# Fitting a minibinder to a DUF1643 protein

Let's begin with an arginine. It sat on a helix of our target, a DUF1643 domain-containing protein from Xiamenia xianingshaonis, where it met both the first helix of an 83-residue minibinder and the loop that followed. Every structure and binding effect I describe was computed rather than measured.

Here is the target: MALLKEGETLAVVKSHGAYTVDGNAICCNEEQGSEEEEKVRRLLTLPLAGEKNACEVLVVGINPSTAKPGRSDRTTSILARVFYTLGYDTLNVINLYFNRDPKANGVDFASKADFNDYKDLFEKADAVVCAWGLDLKFPAKNSEALDVLAQYEDKLWCIERNGKFPVHPRRWCYGDNCTFRKFPITKWREENLGR

And here is the starting binder: MSNEIIKINRQDYEDMLEVLEEDIEEFEEKGKFFDLDEVTANYWRRIKEAIESGRLEADATEEEKQELKEAIEKVVEKWEESQ

Here is the predicted structure of the unmutated complex.
Amino acid sequence: MALLKEGETLAVVKSHGAYTVDGNAICCNEEQGSEEEEKVRRLLTLPLAGEKNACEVLVVGINPSTAKPGRSDRTTSILARVFYTLGYDTLNVINLYFNRDPKANGVDFASKADFNDYKDLFEKADAVVCAWGLDLKFPAKNSEALDVLAQYEDKLWCIERNGKFPVHPRRWCYGDNCTFRKFPITKWREENLGR
Amino acid sequence: MSNEIIKINRQDYEDMLEVLEEDIEEFEEKGKFFDLDEVTANYWRRIKEAIESGRLEADATEEEKQELKEAIEKVVEKWEESQ
């Protein structure tokens, strides 16, 4: 069942009603307080409250600590509210990188997520939402993840704003200019990354 | 250039304020903004203008609307200076 509709704006989604995010639903990590937890956050899963359609959405971001850990939690809250309103019963979030700040001039292979580890999630997802933002260096430095995503191209979606995509949730404006669209990763890669 | 009333609920207000505060902190730490462009800056300018002209209907007090306006001013001013 596809709950996303091409051209639907975020303003329409937000106007469908109030959703109060349960603080426990925002709890995003399995364990805290160790050096290994700081290196690795593989997956966030949030069951969404409300009436269910037995539909899962999988969101692909940059990493949970691009600026600060609290900002990743904040992004998760925005995602939970949007996809709860759309009727999904499960939100999964994965990222291109595990660490908080991938190096700008190189690839830290230890920090780069291997999307072959997530194939079960891609297969179960009713929609995969690419949300890594407009800075091309992040997808460019994990081309292997893009290869895996391309295998699921018919399920890929994103937010477009004034012709630019995929928009990161920090920039999902609550106006009429942020819309869902299919994400044509093969064409997008050729046009933006040259491959 | 819009005279329309902009409506946001309580959660929208809280989300906007927190994003703006995160942008300010990140700029002070790293000297640049995450994916802030002219489209995003224009969106914030329109919210600010709605507040100034009484066209923002929000589940927020006038003091809270003023707080939102001030956060917008900080982000947009710093972004314009960095262009």

That arginine was Arg171. It and its neighbour Arg170 formed salt bridges with the binder's Asp23, while the binder's second helix lay against target Arg161 and Asn162. Each trial edited the best design so far, which I'll call the parent sequence.

## Trial 1

The bottom line on E18D with F34D was far poorer predicted binding. On the binder's first helix, Glu18 had paired with target Arg74. In its loop, Phe34 had rested against target Ile62, His168 and Arg170. The variant could not be placed reliably, and we cannot separate shortening the acid from removing the ring.

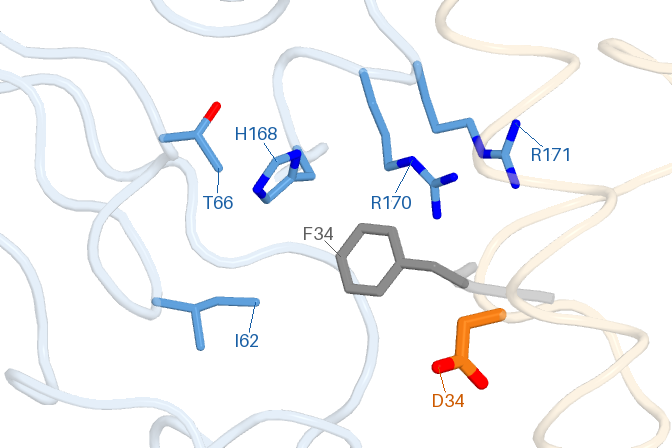
F34D near target Ile62, His168 and Arg170, with the old side chain gray, the new one orange and target residues blue. Only one of the repeated predictions is pictured each time, with dashes for its possible hydrogen bonds; the discussion ignores those that don't recur across predictions.

## Trial 2

Predicted affinity after V19Y, E22W, D37Y and V39Y was sharply reduced. Binder Glu22 had leaned on target Arg71, and binder Asp37 and Val39 had engaged target Arg161. No convincing arrangement emerged. So many large rings may have crowded the interface.

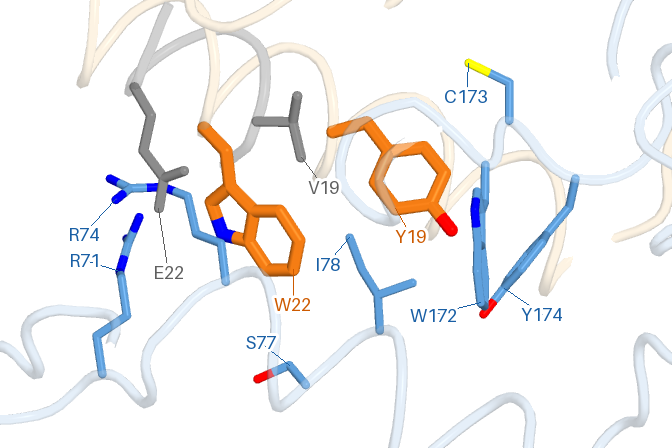
E22W and V19Y near target Arg71, Arg74 and Tyr174.

## Trial 3

What N9H and E26D did to modelled binding was leave it about as it was. Binder position 9 only grazed the target either way, and on the first helix, Asp26 preserved the glutamate's salt bridge to target Arg170. The parent sequence stayed.

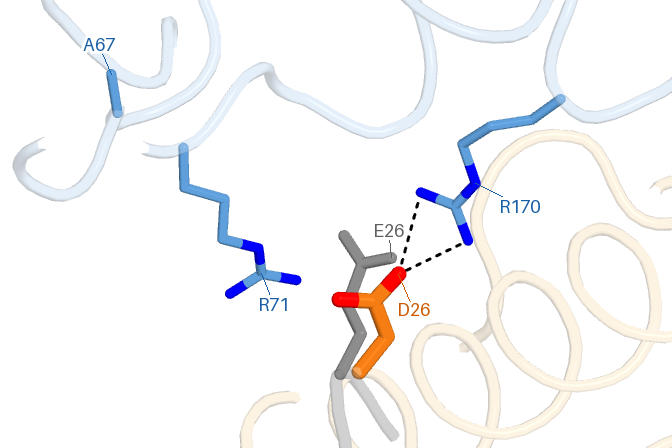
E26D near target Ala67, Arg71 and Arg170.

## Trial 4

The form carrying E26R, F34L, L36V and V39L was predicted to grip less tightly. Binder position 26 traded its salt bridge for a positive charge near target Arg171, presumably a repulsive pairing. The other edited residues lost most of their packing and the binder shifted, so no single edit takes the blame.

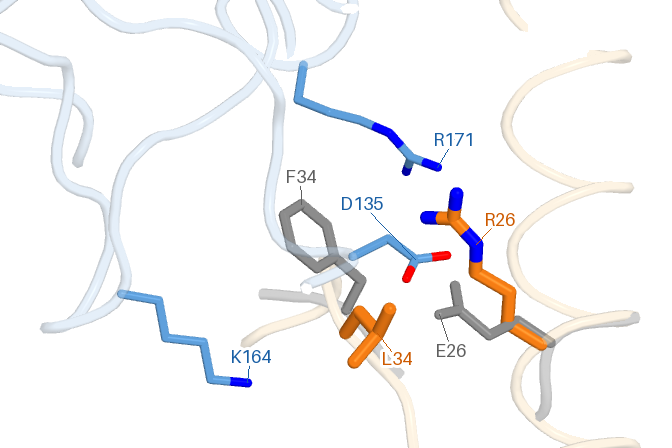
F34L and E26R near target Asp135, Lys164 and Arg171, with the old binder laid onto the new pose.

## Trial 5

By the model's reckoning, the variant with V19I and W44F was a stronger binder than the parent sequence. On the first helix, Val19 had only brushed target Arg74, whereas Ile19, one carbon larger, settled against it. On the second, Phe44 lightly touched target Arg171, where tryptophan had made no lasting contact. Fuller packing at 19 is a plausible explanation, though the edits came together. Both were carried forward.

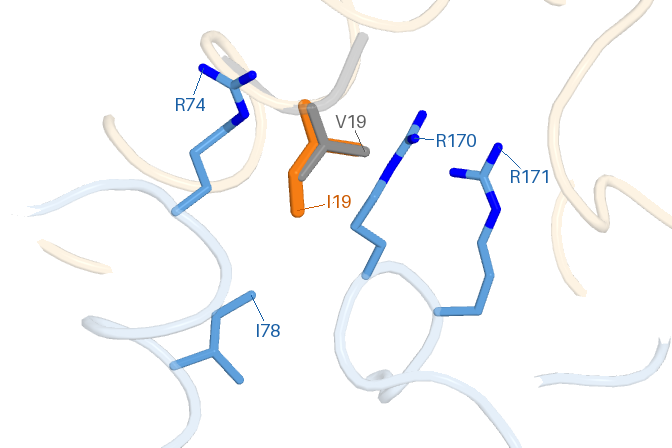
V19I near target Arg74, Ile78, Arg170 and Arg171.

## Trial 6

For F34D alone, the bottom line was much poorer computed binding. The binder's backbone hydrogen bond to target Arg171 survived, but the packing against target Ile62, His168 and Arg170 vanished. In this version of the loop, a small acid apparently could not replace the ring.

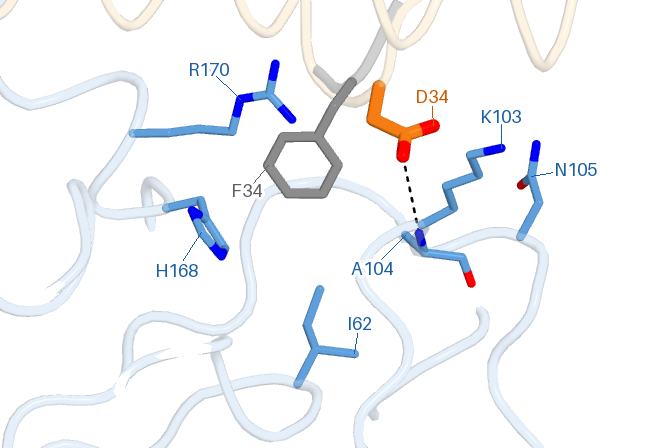
F34D near target Ile62, Asn105, His168 and Arg170.

## Trial 7

Expected affinity after F34K was reduced. The binder's lysine likewise kept the backbone hydrogen bond and lost the ring's packing. It also brought a positive charge close to target Arg170, which probably did not help.

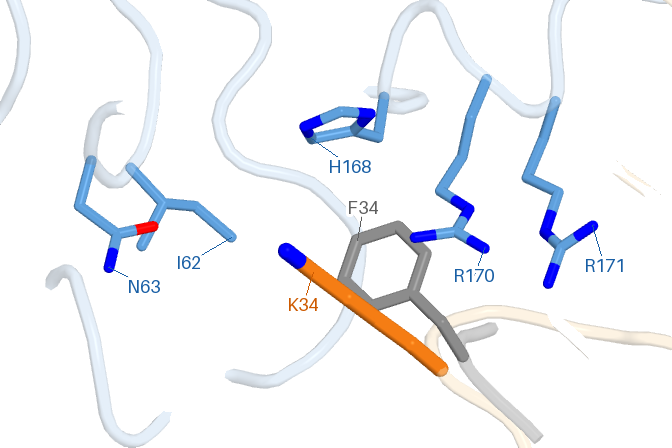
F34K near target Ile62, His168, Arg170 and Arg171.

## Trial 8

What D23E did to predicted binding was weaken it greatly. Binder Asp23 had bridged target Arg170 and Arg171, and with glutamate the complex had no dependable structure. Notice that the charge was unchanged. I infer that reach mattered, and that one extra methylene was too much.

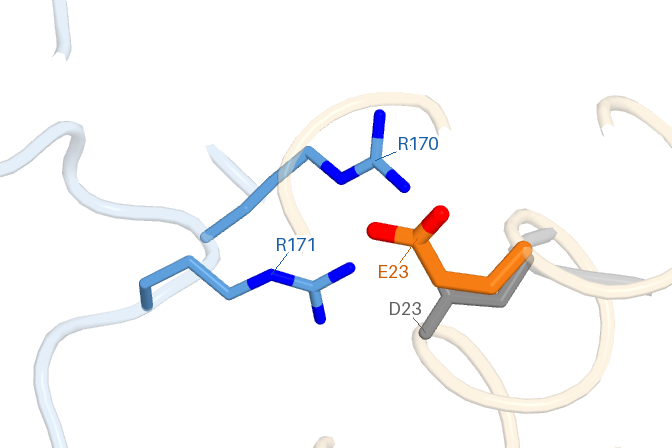
D23E near target Arg170 and Arg171, with the variant laid onto the earlier design's pose.

## Trial 9

With D15S, E18M, E22D and F34K, the binder was predicted to grip far less tightly. In the parent sequence, Asp15, Glu18 and Glu22 had met target Arg81, Arg74 and Arg170, respectively. Removing or shortening those acids while losing the loop's ring may have cost too much, but the variant's placement was too uncertain to say.

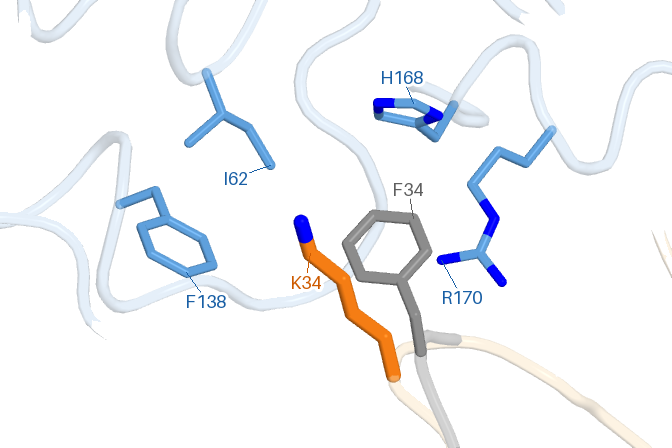
F34K near target Ile62, Phe138, His168 and Arg170.

## Trial 10

The model rated the variant with I19V and Y43N a weaker binder than the parent sequence. Returning to valine gave up the packing on target Arg74, consistent with trial 5. Position 43, on the binder's second helix, skimmed target Tyr174 before and after, though losing its ring may also have counted.

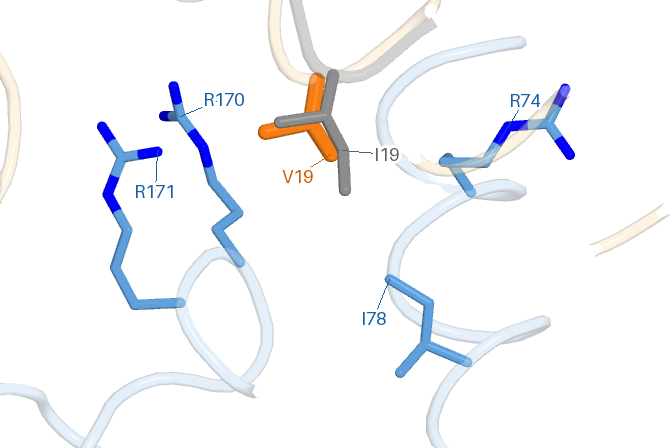
I19V near target Arg74, Ile78, Arg170 and Arg171.

## Trial 11

The verdict on D12E was essentially unaffected binding, as predicted. This first-helix residue exchanged a salt bridge with target Lys14 for packing on target His16, while binder Glu25 gained a bridge to target Lys68. The changes may have cancelled out, and the edit was not kept.

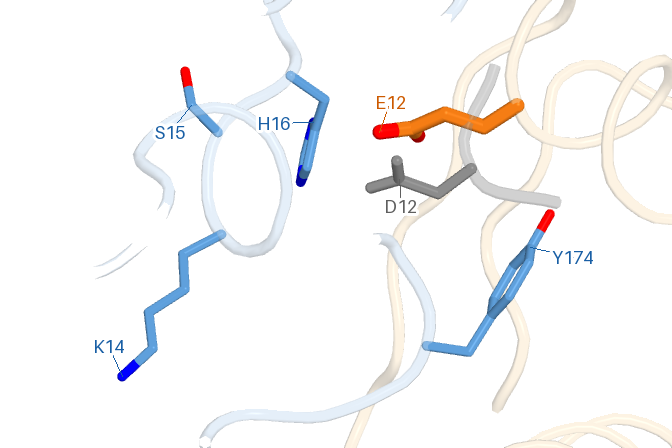
D12E near target Lys14, His16 and Tyr174.

## Trial 12

Computed affinity after D15Q and F34Q fell steeply. Binder Gln15 lay against target Ile78 but, being neutral, lost the salt bridge to target Arg81. Binder Gln34 retained only the backbone hydrogen bond. The binder's Asp12 picked up Arg81, evidently without making up the difference.

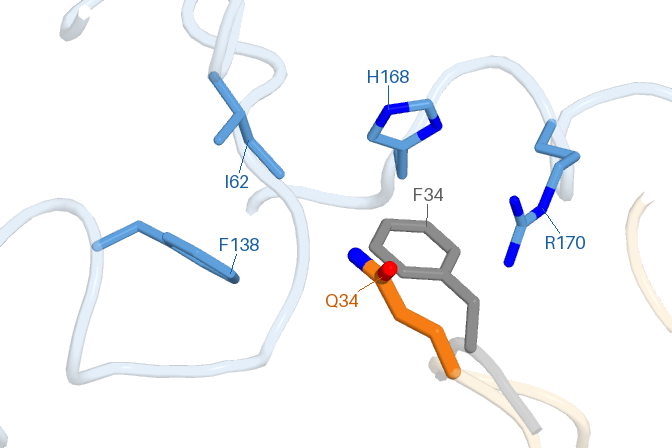
F34Q near target Ile62, Phe138, His168 and Arg170.

## Trial 13

The effect of D35Y was to weaken modelled binding severely. In the binder's loop, Asp35 had nestled against target Leu134 and hydrogen-bonded to its backbone. Tyrosine yielded no trustworthy complex, perhaps because its ring was too bulky for that corner.

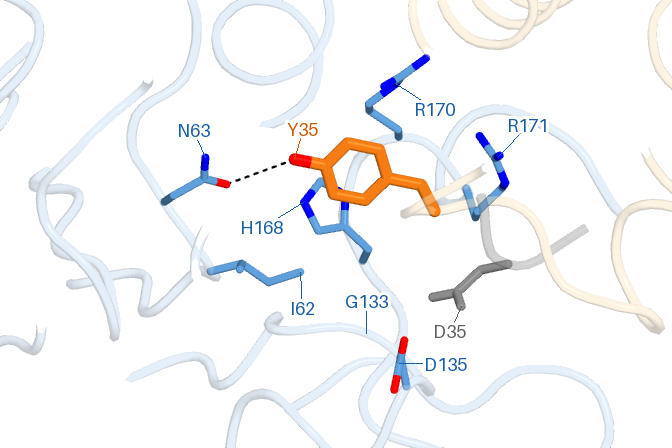
D35Y near target Gly133, Asp135, His168 and Arg171.

## Trial 14

The E26I form was expected to hold the target less tightly. The salt bridge to target Arg170 gave way to a glancing touch. Since aspartate had been tolerated here, charge seemed to matter more than length at binder position 26.

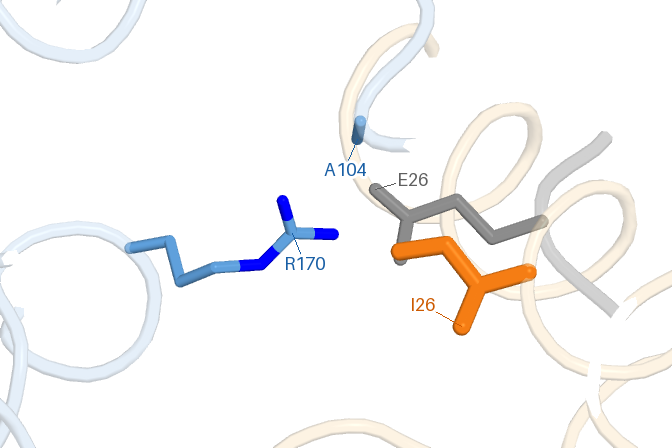
E26I near target Ala104 and Arg170.

## Trial 15

As the model saw it, F34S with D37N made a far weaker binder than the parent sequence. Binder Asp37 had been only loosely in touch with target Leu134 and Lys164. That makes the lost ring at 34 my likelier suspect, although there was no reliable structure to inspect.

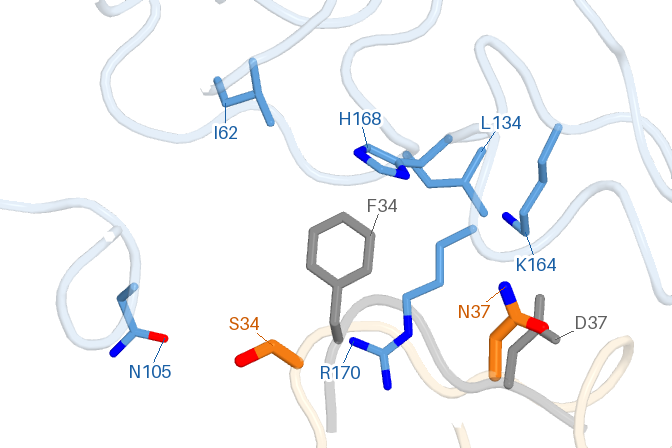
F34S and D37N near target Ile62, Leu134, Lys164 and His168.

## Trial 16

The bottom line on D35T was improved predicted binding. This binder residue left target Leu134, packed against target His168 and hydrogen-bonded to target Arg171. Threonine's compact pairing of methyl and hydroxyl plausibly suited both jobs.

Its neighbours adjusted too. Binder Asp37, Val39 and Thr40 gained packing on target Leu134, Lys164 and Arg171, respectively. Binder Phe34 let go of target His168 and Arg170 but stayed on Ile62. D35T joined the parent sequence.

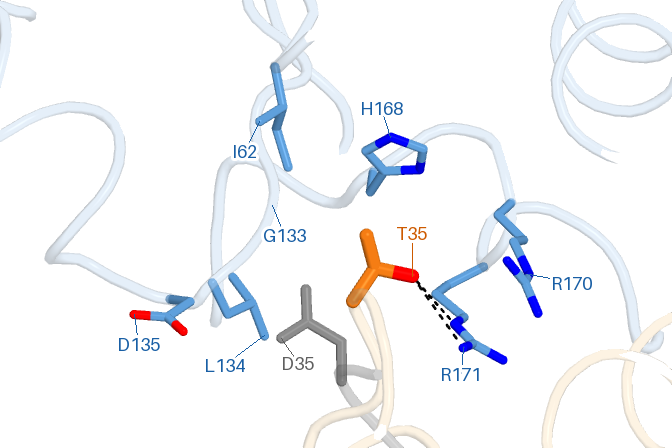
D35T near target Leu134, His168 and Arg171.

## Trial 17

Predicted affinity after D12E, K30Y, F33N and F34D was improved. Near the end of the binder's first helix, Lys30 had touched target Asn105; Tyr30 instead lay against target Arg100, Pro102 and Gly106. Binder Asn33 hydrogen-bonded to target Arg171, where phenylalanine had held no steady contact. Binder Asp34 left target Ile62, forming a salt bridge with Arg100 and packing on Phe138. Meanwhile, binder Glu12 disengaged and Glu26 lost its bridge to target Arg170.

Remember that F34D alone had been very costly. Perhaps Thr35 had relieved the ring of some duties, and the accompanying edits helped the acid find a partner. No variant isolated these contributions, and all four edits were kept.

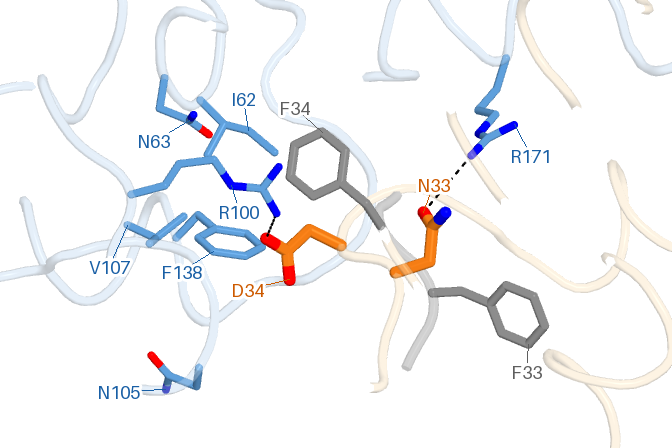
F34D and F33N near target Arg100, Asn105, Phe138 and Arg171.

## What the target wants

That last design was the best overall, with far stronger predicted binding than the start. It carried D12E, V19I, K30Y, F33N, F34D, D35T and W44F.

Here is its sequence: MSNEIIKINRQEYEDMLEILEEDIEEFEEYGKNDTLDEVTANYFRRIKEAIESGRLEADATEEEKQELKEAIEKVVEKWEESQ

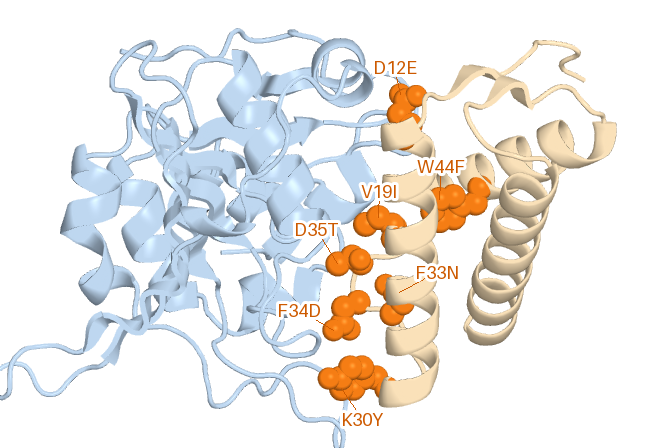
The final complex, with the target pale blue, the binder pale orange and side chains that differ from the start as orange spheres.

So what should you take home? The predictions favor a first helix that answers arginines with acids. In the final complex, binder Asp15 and Glu18 paired with target Arg74, Asp15 also with Arg81, Glu22 with Arg170, Asp23 with Arg170 and Arg171, and Glu26 with Arg100. Position 23 preferred the short aspartate, whereas 26 accepted either acid when tested.

They also favor nonpolar packing among those charges, with isoleucine at binder position 19, which joined Met16, Tyr43 and Phe44 around target Tyr174. In the binder's loop, they favor a small hydrogen-bonding threonine at 35. Position 34 did best with phenylalanine in the original loop, and aspartate succeeded only in the company of Tyr30, Asn33 and Thr35.

They argue against lengthening Asp23, removing the charge at 26, placing positive side chains beside target Arg170 and Arg171, putting a bulky ring at 35, or giving up the ring at 34 without other contacts to replace it.